# Mutating a minibinder against Rickettsia conorii trigger factor

The target is the FKBP-type PPIase domain of trigger factor from Rickettsia conorii.

Target sequence: GDQVTIDAIGYIKEKAFEDGKLNDFKVIIGSNALIPGFEKQLIGSKTGSKVDVNVTFPENYHAKDLAGKDARFVVQIKAVHTAEPT

Starting binder sequence: SIMERMARKLKQAEKDLDKLFALYEEALRAEGKELDKNATMYMALMAVKDNLENIRRTKKYGAALDDATGMIENLEAIIRARLKKARQ

Structure prediction before any mutation:
Amino acid sequence: GDQVTIDAIGYIKEKAFEDGKLNDFKVIIGSNALIPGFEKQLIGSKTGSKVDVNVTFPENYHAKDLAGKDARFVVQIKAVHTAEPT
Amino acid sequence: SIMERMARKLKQAEKDLDKLFALYEEALRAEGKELDKNATMYMALMAVKDNLENIRRTKKYGAALDDATGMIENLEAIIRARLKKARQ
Repeated sequence: GDQVTIDAIGYIKEKAFEDGKLNDFKVIIGSNALIPGFEKQLIGSKTGSKVDVNVTFPENYHAKDLAGKDARFVVQIKAVHTAEPT
Repeated sequence: SIMERMARKLKQAEKDLDKLFALYEEALRAEGKELDKNATMYMALMAVKDNLENIRRTKKYGAALDDATGMIENLEAIIRARLKKARQ
């Protein structure tokens, strides 16, 4: 899958949580490494675009202050790299 | 301190990732496959490596370390399922 490099700010109940900021974070589309639903909302994004990503943290998430909560990430797409250039 | 605990968590995540690379190679061997650096799983492991290196360099642990830790846990589950299937 494609590699997407993002900046992001996470919000819970419209309140930015200070530990919710991502800088130059790399995501591989199709890896299923991230929270369910996160990757698919980035599909088709172009460099320079902003995308709202809505997810629910799993109840068994290792960060207890996030587990089970709905979050909105405002994502800035900084780069998209295709696994097979064509 | 909180910072010392986070630094230790980062060091543990780096060790866990090293183990995942080895486990992935074991799964490939069991499947009769060669390592393909364009495969989604290899790229995902490399992305986690890059994310951890960035965290180490910047010392901005917060959400980035939490997300990277979650990625490691999820990738481990996926790789172990592949290995189990390959051994059936």

Every structure and outcome here is a computed prediction, not a measurement.

## Mutant 1: D50->Y + N51->Y + G62->R

On binder helix 2, D50 forms a salt bridge with target K26, while N51 touches target F25 and hydrogen-bonds to the K26 backbone. G62, on helix 3, grazes target D19. Is this mutant predicted to bind more strongly than the start?

Result: No, it appears to bind far more weakly. It has no reliable pose, so its contacts are unknown. Bulky replacements may disrupt the polar pairing with target K26.

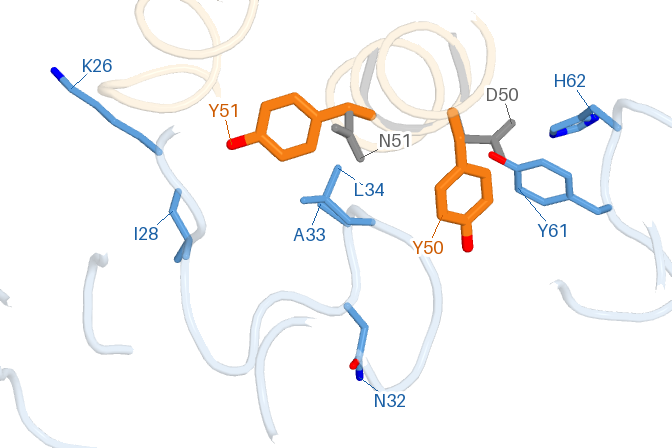
D50->Y + N51->Y, with the old binder laid onto the new pose: old side chains are gray, new ones orange, and target residues, including K26, I28 and Y61, blue. Each close-up shows one of several predicted models, with close polar atoms joined by dashes; the discussion ignores those that don't recur across predictions.

## Mutant 2: A63->L + T69->I

On binder helix 3, A63 meets target D19 and G20, and T69 rests against target H62. How does this mutant compare with the running best?

Result: It is predicted to bind better and becomes the running best. L63 keeps a backbone hydrogen bond with target D19 and reaches target F17, L22 and F73, while I69 stays against H62. Leucine plausibly fills a hydrophobic patch, though neither mutation is tested alone.

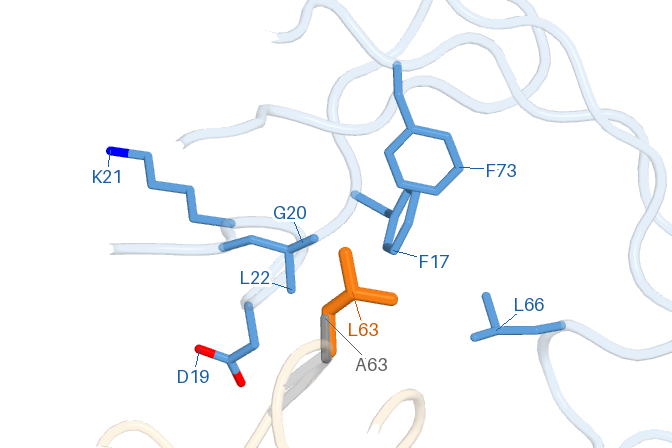
A63->L with target F17, D19, G20, L22 and F73.

## Mutant 3: A81->K

Binder A81, on helix 3, has no lasting target contact. Does this mutant bind less well than the running best?

Result: Yes, far less well in the prediction. K81 also lacks a stable contact, but helix 2 loses contacts with target I28 and S31. The effect seems indirect, and the local contacts do not explain it.

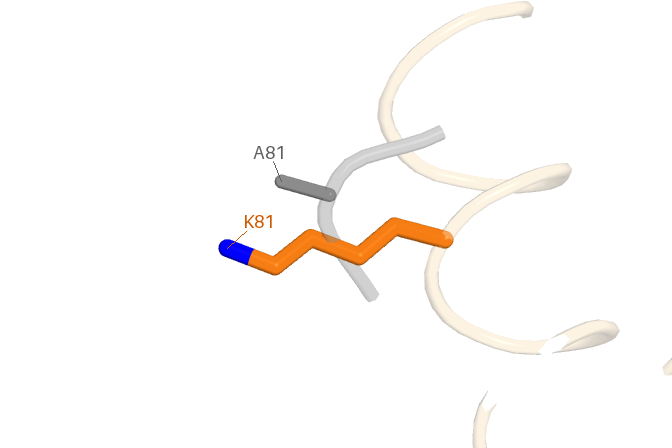
A81->K, with no target residue near enough to draw.

## Mutant 4: E73->M

Binder E73, on helix 3, lies against target H62. What does methionine do to the interaction?

Result: It tightens the predicted interaction and is carried forward. M73 touches the same histidine, so the contacts offer no clear reason for the gain.

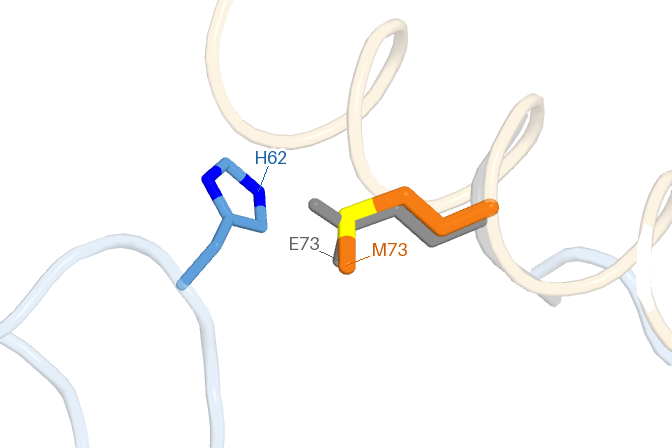
E73->M beside target H62.

## Mutant 5: T40->I + D66->N

Binder T40, on helix 2, hydrogen-bonds to the backbone of target G1 and touches S31. Binder D66, on helix 3, bonds through its backbone to target Y61 and H62, touches target A63 and sits near the like-charged D65. Does this mutant bind more tightly than the running best?

Result: No, it is predicted to bind less tightly. I40 touches target G1 and S31 without the hydrogen bond, and N66 keeps its backbone bonds but loses target A63. Either loss might outweigh the relief of charge repulsion.

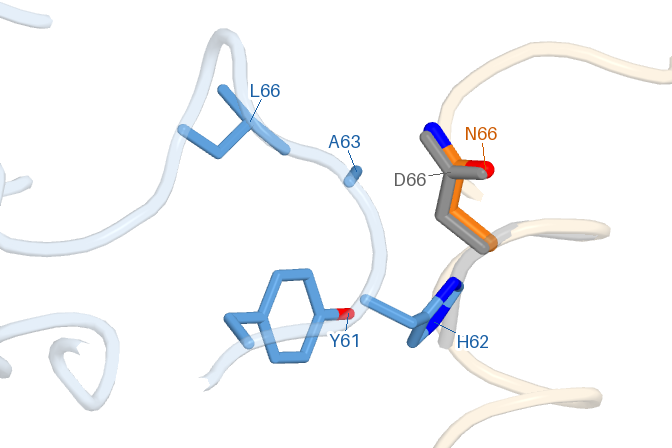
D66->N with target Y61, H62, A63 and L66.

## Mutant 6: T40->I + M43->R + D67->L

Binder T40 bonds to target G1, and its helix 2 neighbor M43 touches target I28 and A83. On helix 3, D67 meets target F25 and hydrogen-bonds to Y61. Is this mutant predicted to bind more strongly?

Result: Yes, it appears to, and all three mutations are kept. I40 touches target G1 and S31, while R43 bonds to the G1 backbone. L67 nestles among target L22, F25, L34, I35 and F57. That hydrophobic cluster probably suits leucine better than a charged aspartate, although the gain belongs to the trio.

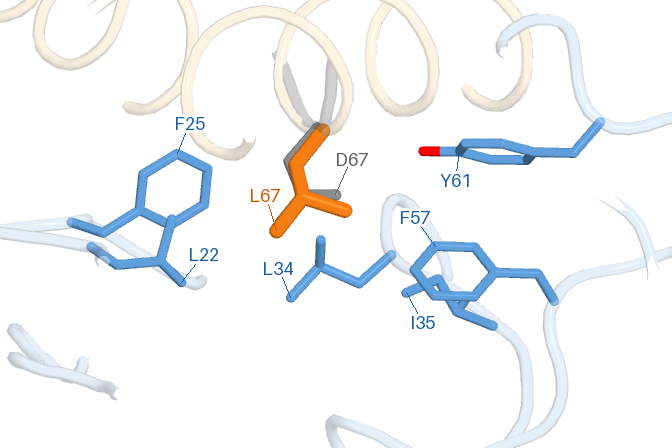
D67->L with target L22, F25, L34, I35, F57 and Y61.

## Mutant 7: D50->E

Binder D50 pairs its charge with target K26. With a longer acid here, how does binding compare with the running best?

Result: Predicted binding is comparable, and D50 stays. E50 touches K26 without the salt bridge, suggesting that the bridge is dispensable.

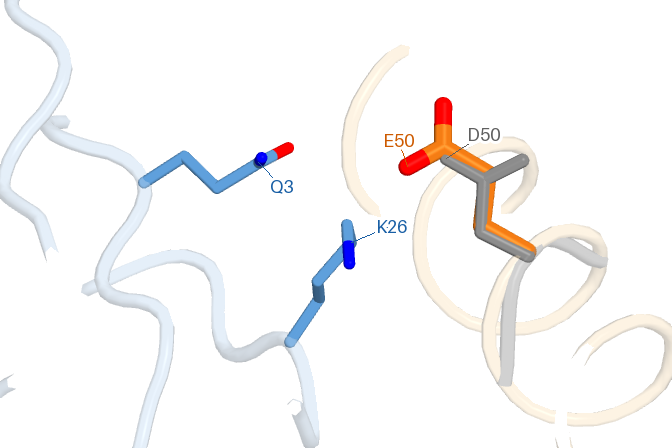
D50->E with target Q3 and K26.

## Mutant 8: E53->R + M73->E

Binder E53, on helix 2, makes no consistent contact, and M73 leans on target H62. Does this mutant bind less well than the running best?

Result: No, it is predicted to bind just as well, but is not kept. E73 still touches H62, and R53 approaches the like-charged target K26 with no evident net cost.

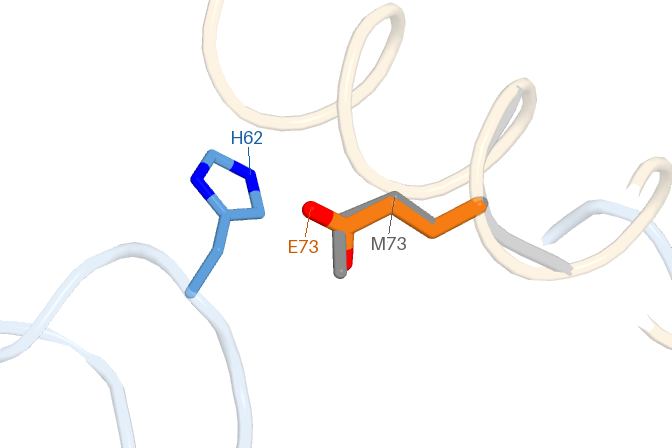
M73->E beside target H62.

## Mutant 9: A27->L + I40->T + R43->Y

Binder A27, on helix 1, has no regular target partner. I40 touches target G1 and S31, and R43 engages target G1 and I28. What do these mutations do to the interaction?

Result: Nothing notable; the modelled interaction holds and the running best stands. L27 remains unengaged, T40 regains its bond to target G1, and Y43 touches target I28 and A83. This edge seems to accept several arrangements.

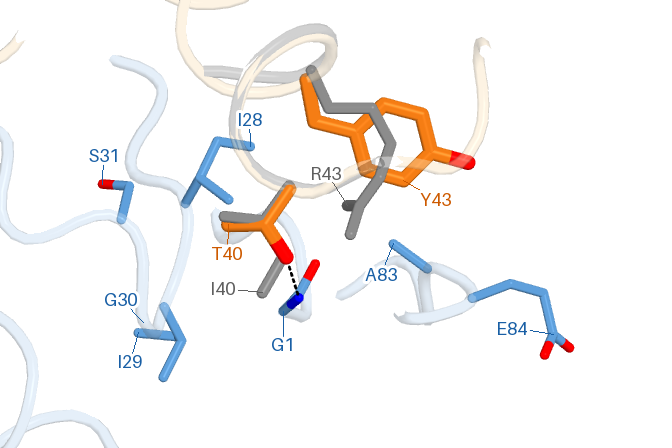
I40->T + R43->Y with target G1, I28, S31 and A83.

## Mutant 10: D50->E + N54->E + G70->Q

Binder D50 pairs with target K26, and N54, also on helix 2, hydrogen-bonds to the backbone of target N23. On helix 3, the G70 backbone bonds to target H62. Does this mutant bind more tightly than the running best?

Result: No, it is predicted to bind far less tightly. E54 loses its bond and sits near the acidic target D24, while Q70 trades its bond for contact with target Y61 and H62. Since D50->E alone is tolerated, repulsion at 54, crowding at 70 or both are likely causes.

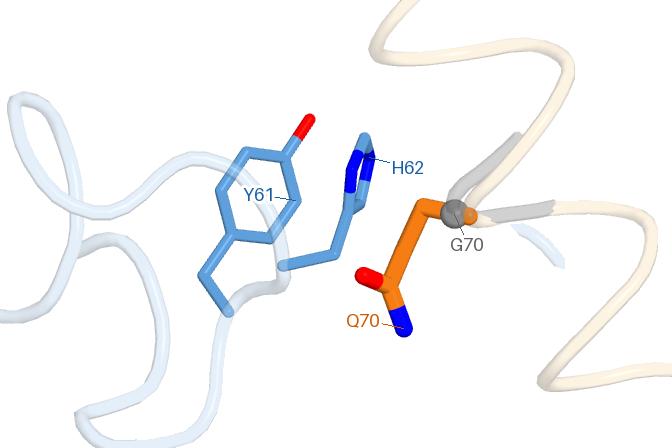
G70->Q with target Y61 and H62.

## Mutant 11: N51->Y

Binder N51 lies against target F25 and K26 and hydrogen-bonds to the K26 backbone. Is the tyrosine mutant predicted to bind more strongly?

Result: No, it appears to bind far more weakly. Y51 touches target L22 and F25 but loses the bond, and binder A44 and A47 lose target I28. The large ring probably pushes helix 2 off this target strand, which could also contribute to mutant 1's outcome.

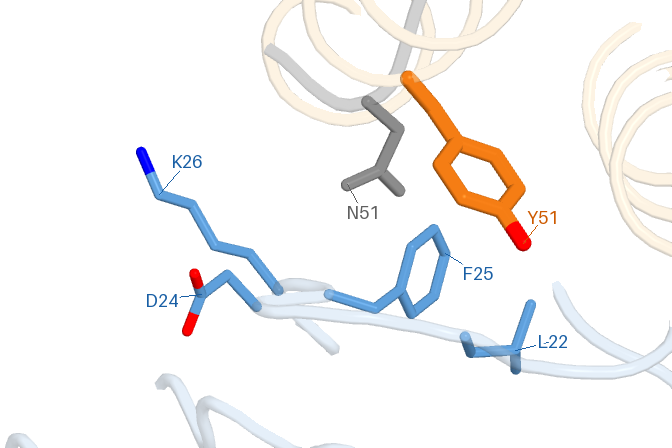
N51->Y with target L22, D24, F25 and K26.

## Mutant 12: M73->E

Binder M73 rests on target H62. With only the original glutamate restored, how does binding compare with the running best?

Result: Computed binding is comparable, and M73 stays. E73 keeps the H62 contact, and binder loop residue N38 gains contacts with target E84 to T86. Methionine's earlier advantage may depend on the surrounding sequence.

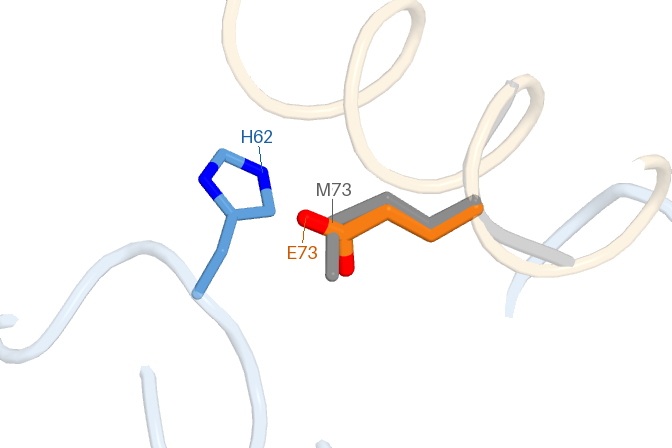
M73->E next to target H62.

## Mutant 13: I78->L

Binder I78, on helix 3, only brushes target S31 and N32. Does this mutant bind less well than the running best?

Result: No, it is expected to bind just as well, and I78 stays. L78 skims the same residues, probably too lightly for its shape to matter.

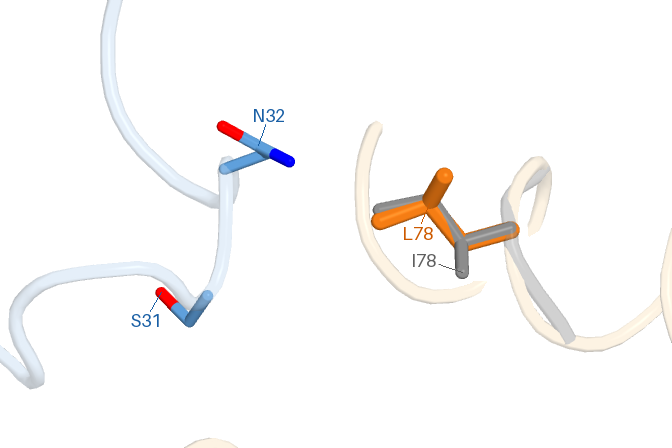
I78->L with target S31 and N32.

## Mutant 14: R43->M + I69->T

Binder R43 bonds to target G1 and touches I28, while binder I69 meets target H62. What does restoring both starting residues do to the interaction?

Result: Nothing notable is predicted, and the running best is unchanged. M43 still touches target I28, and T69 target H62. This hints that L63 and L67 matter more than these companion mutations.

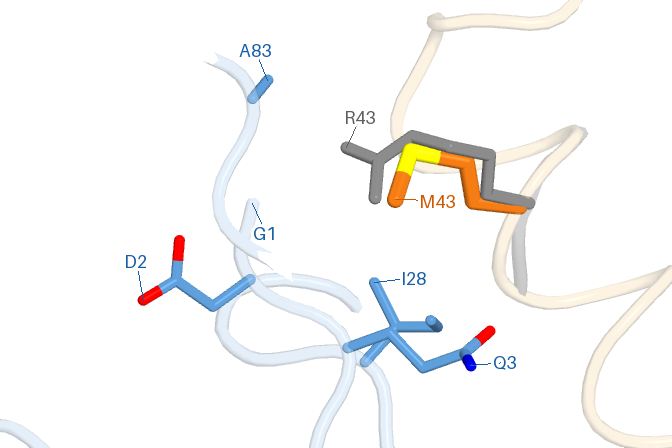
R43->M with target G1, I28 and A83.

## Mutant 15: R43->Y + I69->Q

Binder R43 again starts against target G1 and I28, and I69 against target H62. Does this mutant bind more tightly than the running best?

Result: No, just as tightly in the prediction, so it is not kept. Y43 touches target I28 and A83 and bonds to the E84 backbone, while Q69 retains target H62. Both positions seem permissive.

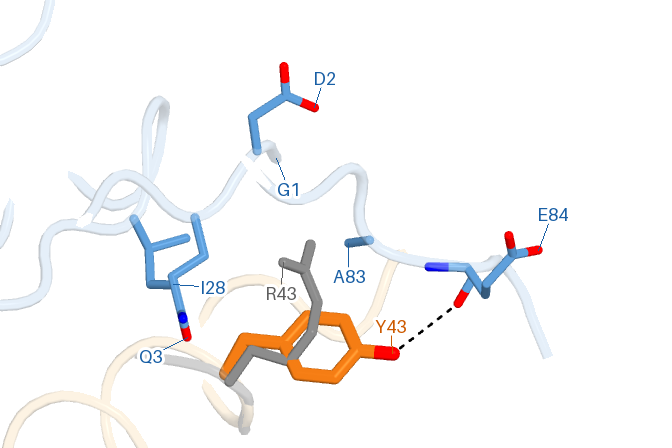
R43->Y with target G1, I28, A83 and E84.

## Mutant 16: D66->R + M71->I

Binder D66 sits near target D65, its backbone bonded to target Y61 and H62. M71, also on helix 3, covers target F25, A33 and L34. Is this mutant predicted to bind more strongly?

Result: No, it appears comparable and is not adopted. R66 keeps the backbone bonds and forms salt bridges with target D19 and D65, while I71 keeps methionine's partners. Water may weaken the bridges, or contacts lost along helix 2 may offset them.

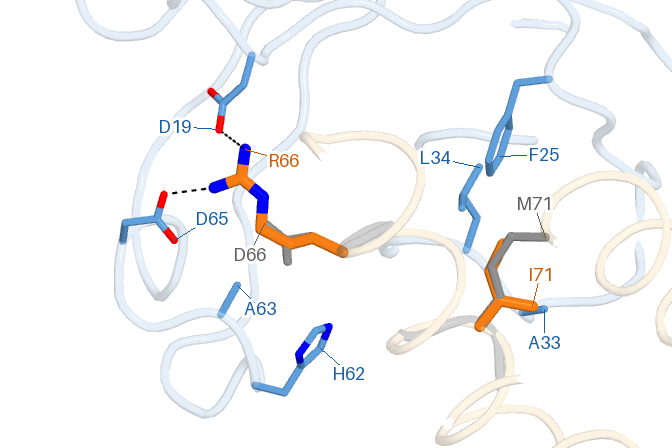
D66->R + M71->I with target D19, F25, A33, L34, H62 and D65.

## Mutant 17: A22->E + K37->P + I40->P

Binder A22, on helix 1, and K37, in a loop, have no persistent target contacts. I40 touches target G1 and S31. How does this mutant compare with the running best?

Result: It is predicted to bind slightly worse. E22 and P37 remain unengaged, and P40 only grazes target I28. Lost packing at 40 or a backbone stiffened by proline could explain the dip.

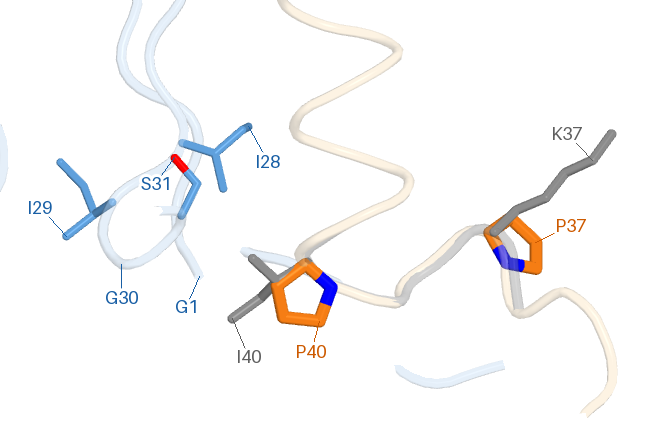
I40->P + K37->P with target G1, I28, G30 and S31.

## The final design

The overall best is mutant 6, which carries T40->I + M43->R + A63->L + D67->L + T69->I + E73->M relative to the start. It is predicted to bind far better than the starting binder, with a confidently modelled interface.

Final binder sequence: SIMERMARKLKQAEKDLDKLFALYEEALRAEGKELDKNAIMYRALMAVKDNLENIRRTKKYGLALDLAIGMIMNLEAIIRARLKKARQ

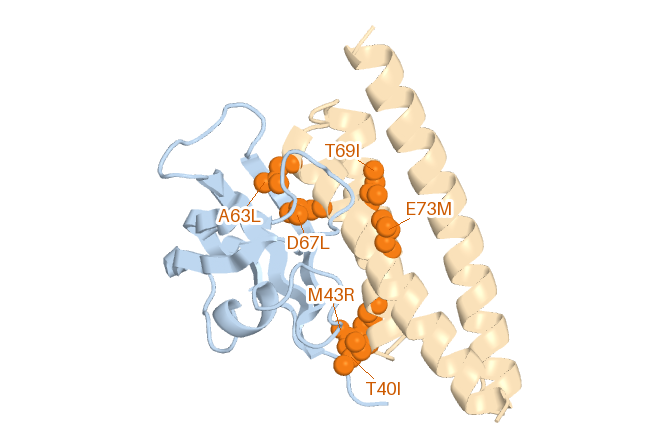
The final complex, with the target pale blue, the binder pale orange and side chains that differ from the start as orange spheres.

## What this target wants from a binder

The predictions favor designs with leucine at binder positions 63 and 67, although neither is tested alone. With a hydrophobic residue at 71, methionine or isoleucine, these helix 3 side chains cover the target's nonpolar surface around L22, F25, L34, I35, F57 and F73.

On helix 2, they favor asparagine at 51, bonded to the target K26 backbone, with the small A44 and A47 lying against target I28. Binder N54 and G70 also look worth keeping for their hydrogen bonds to target N23 and H62. Either acid serves at binder position 50, and positions 43, 69, 73 and 78 tolerate the alternatives tried in the final design. Added salt bridges at 66 bring no evident gain.

The predictions disfavor tyrosine at 51, glutamate at 54 combined with glutamine at 70, and, mildly, the mutant with prolines at 37 and 40. They also strongly disfavor lysine at 81, so a position without target contacts is not automatically free to change.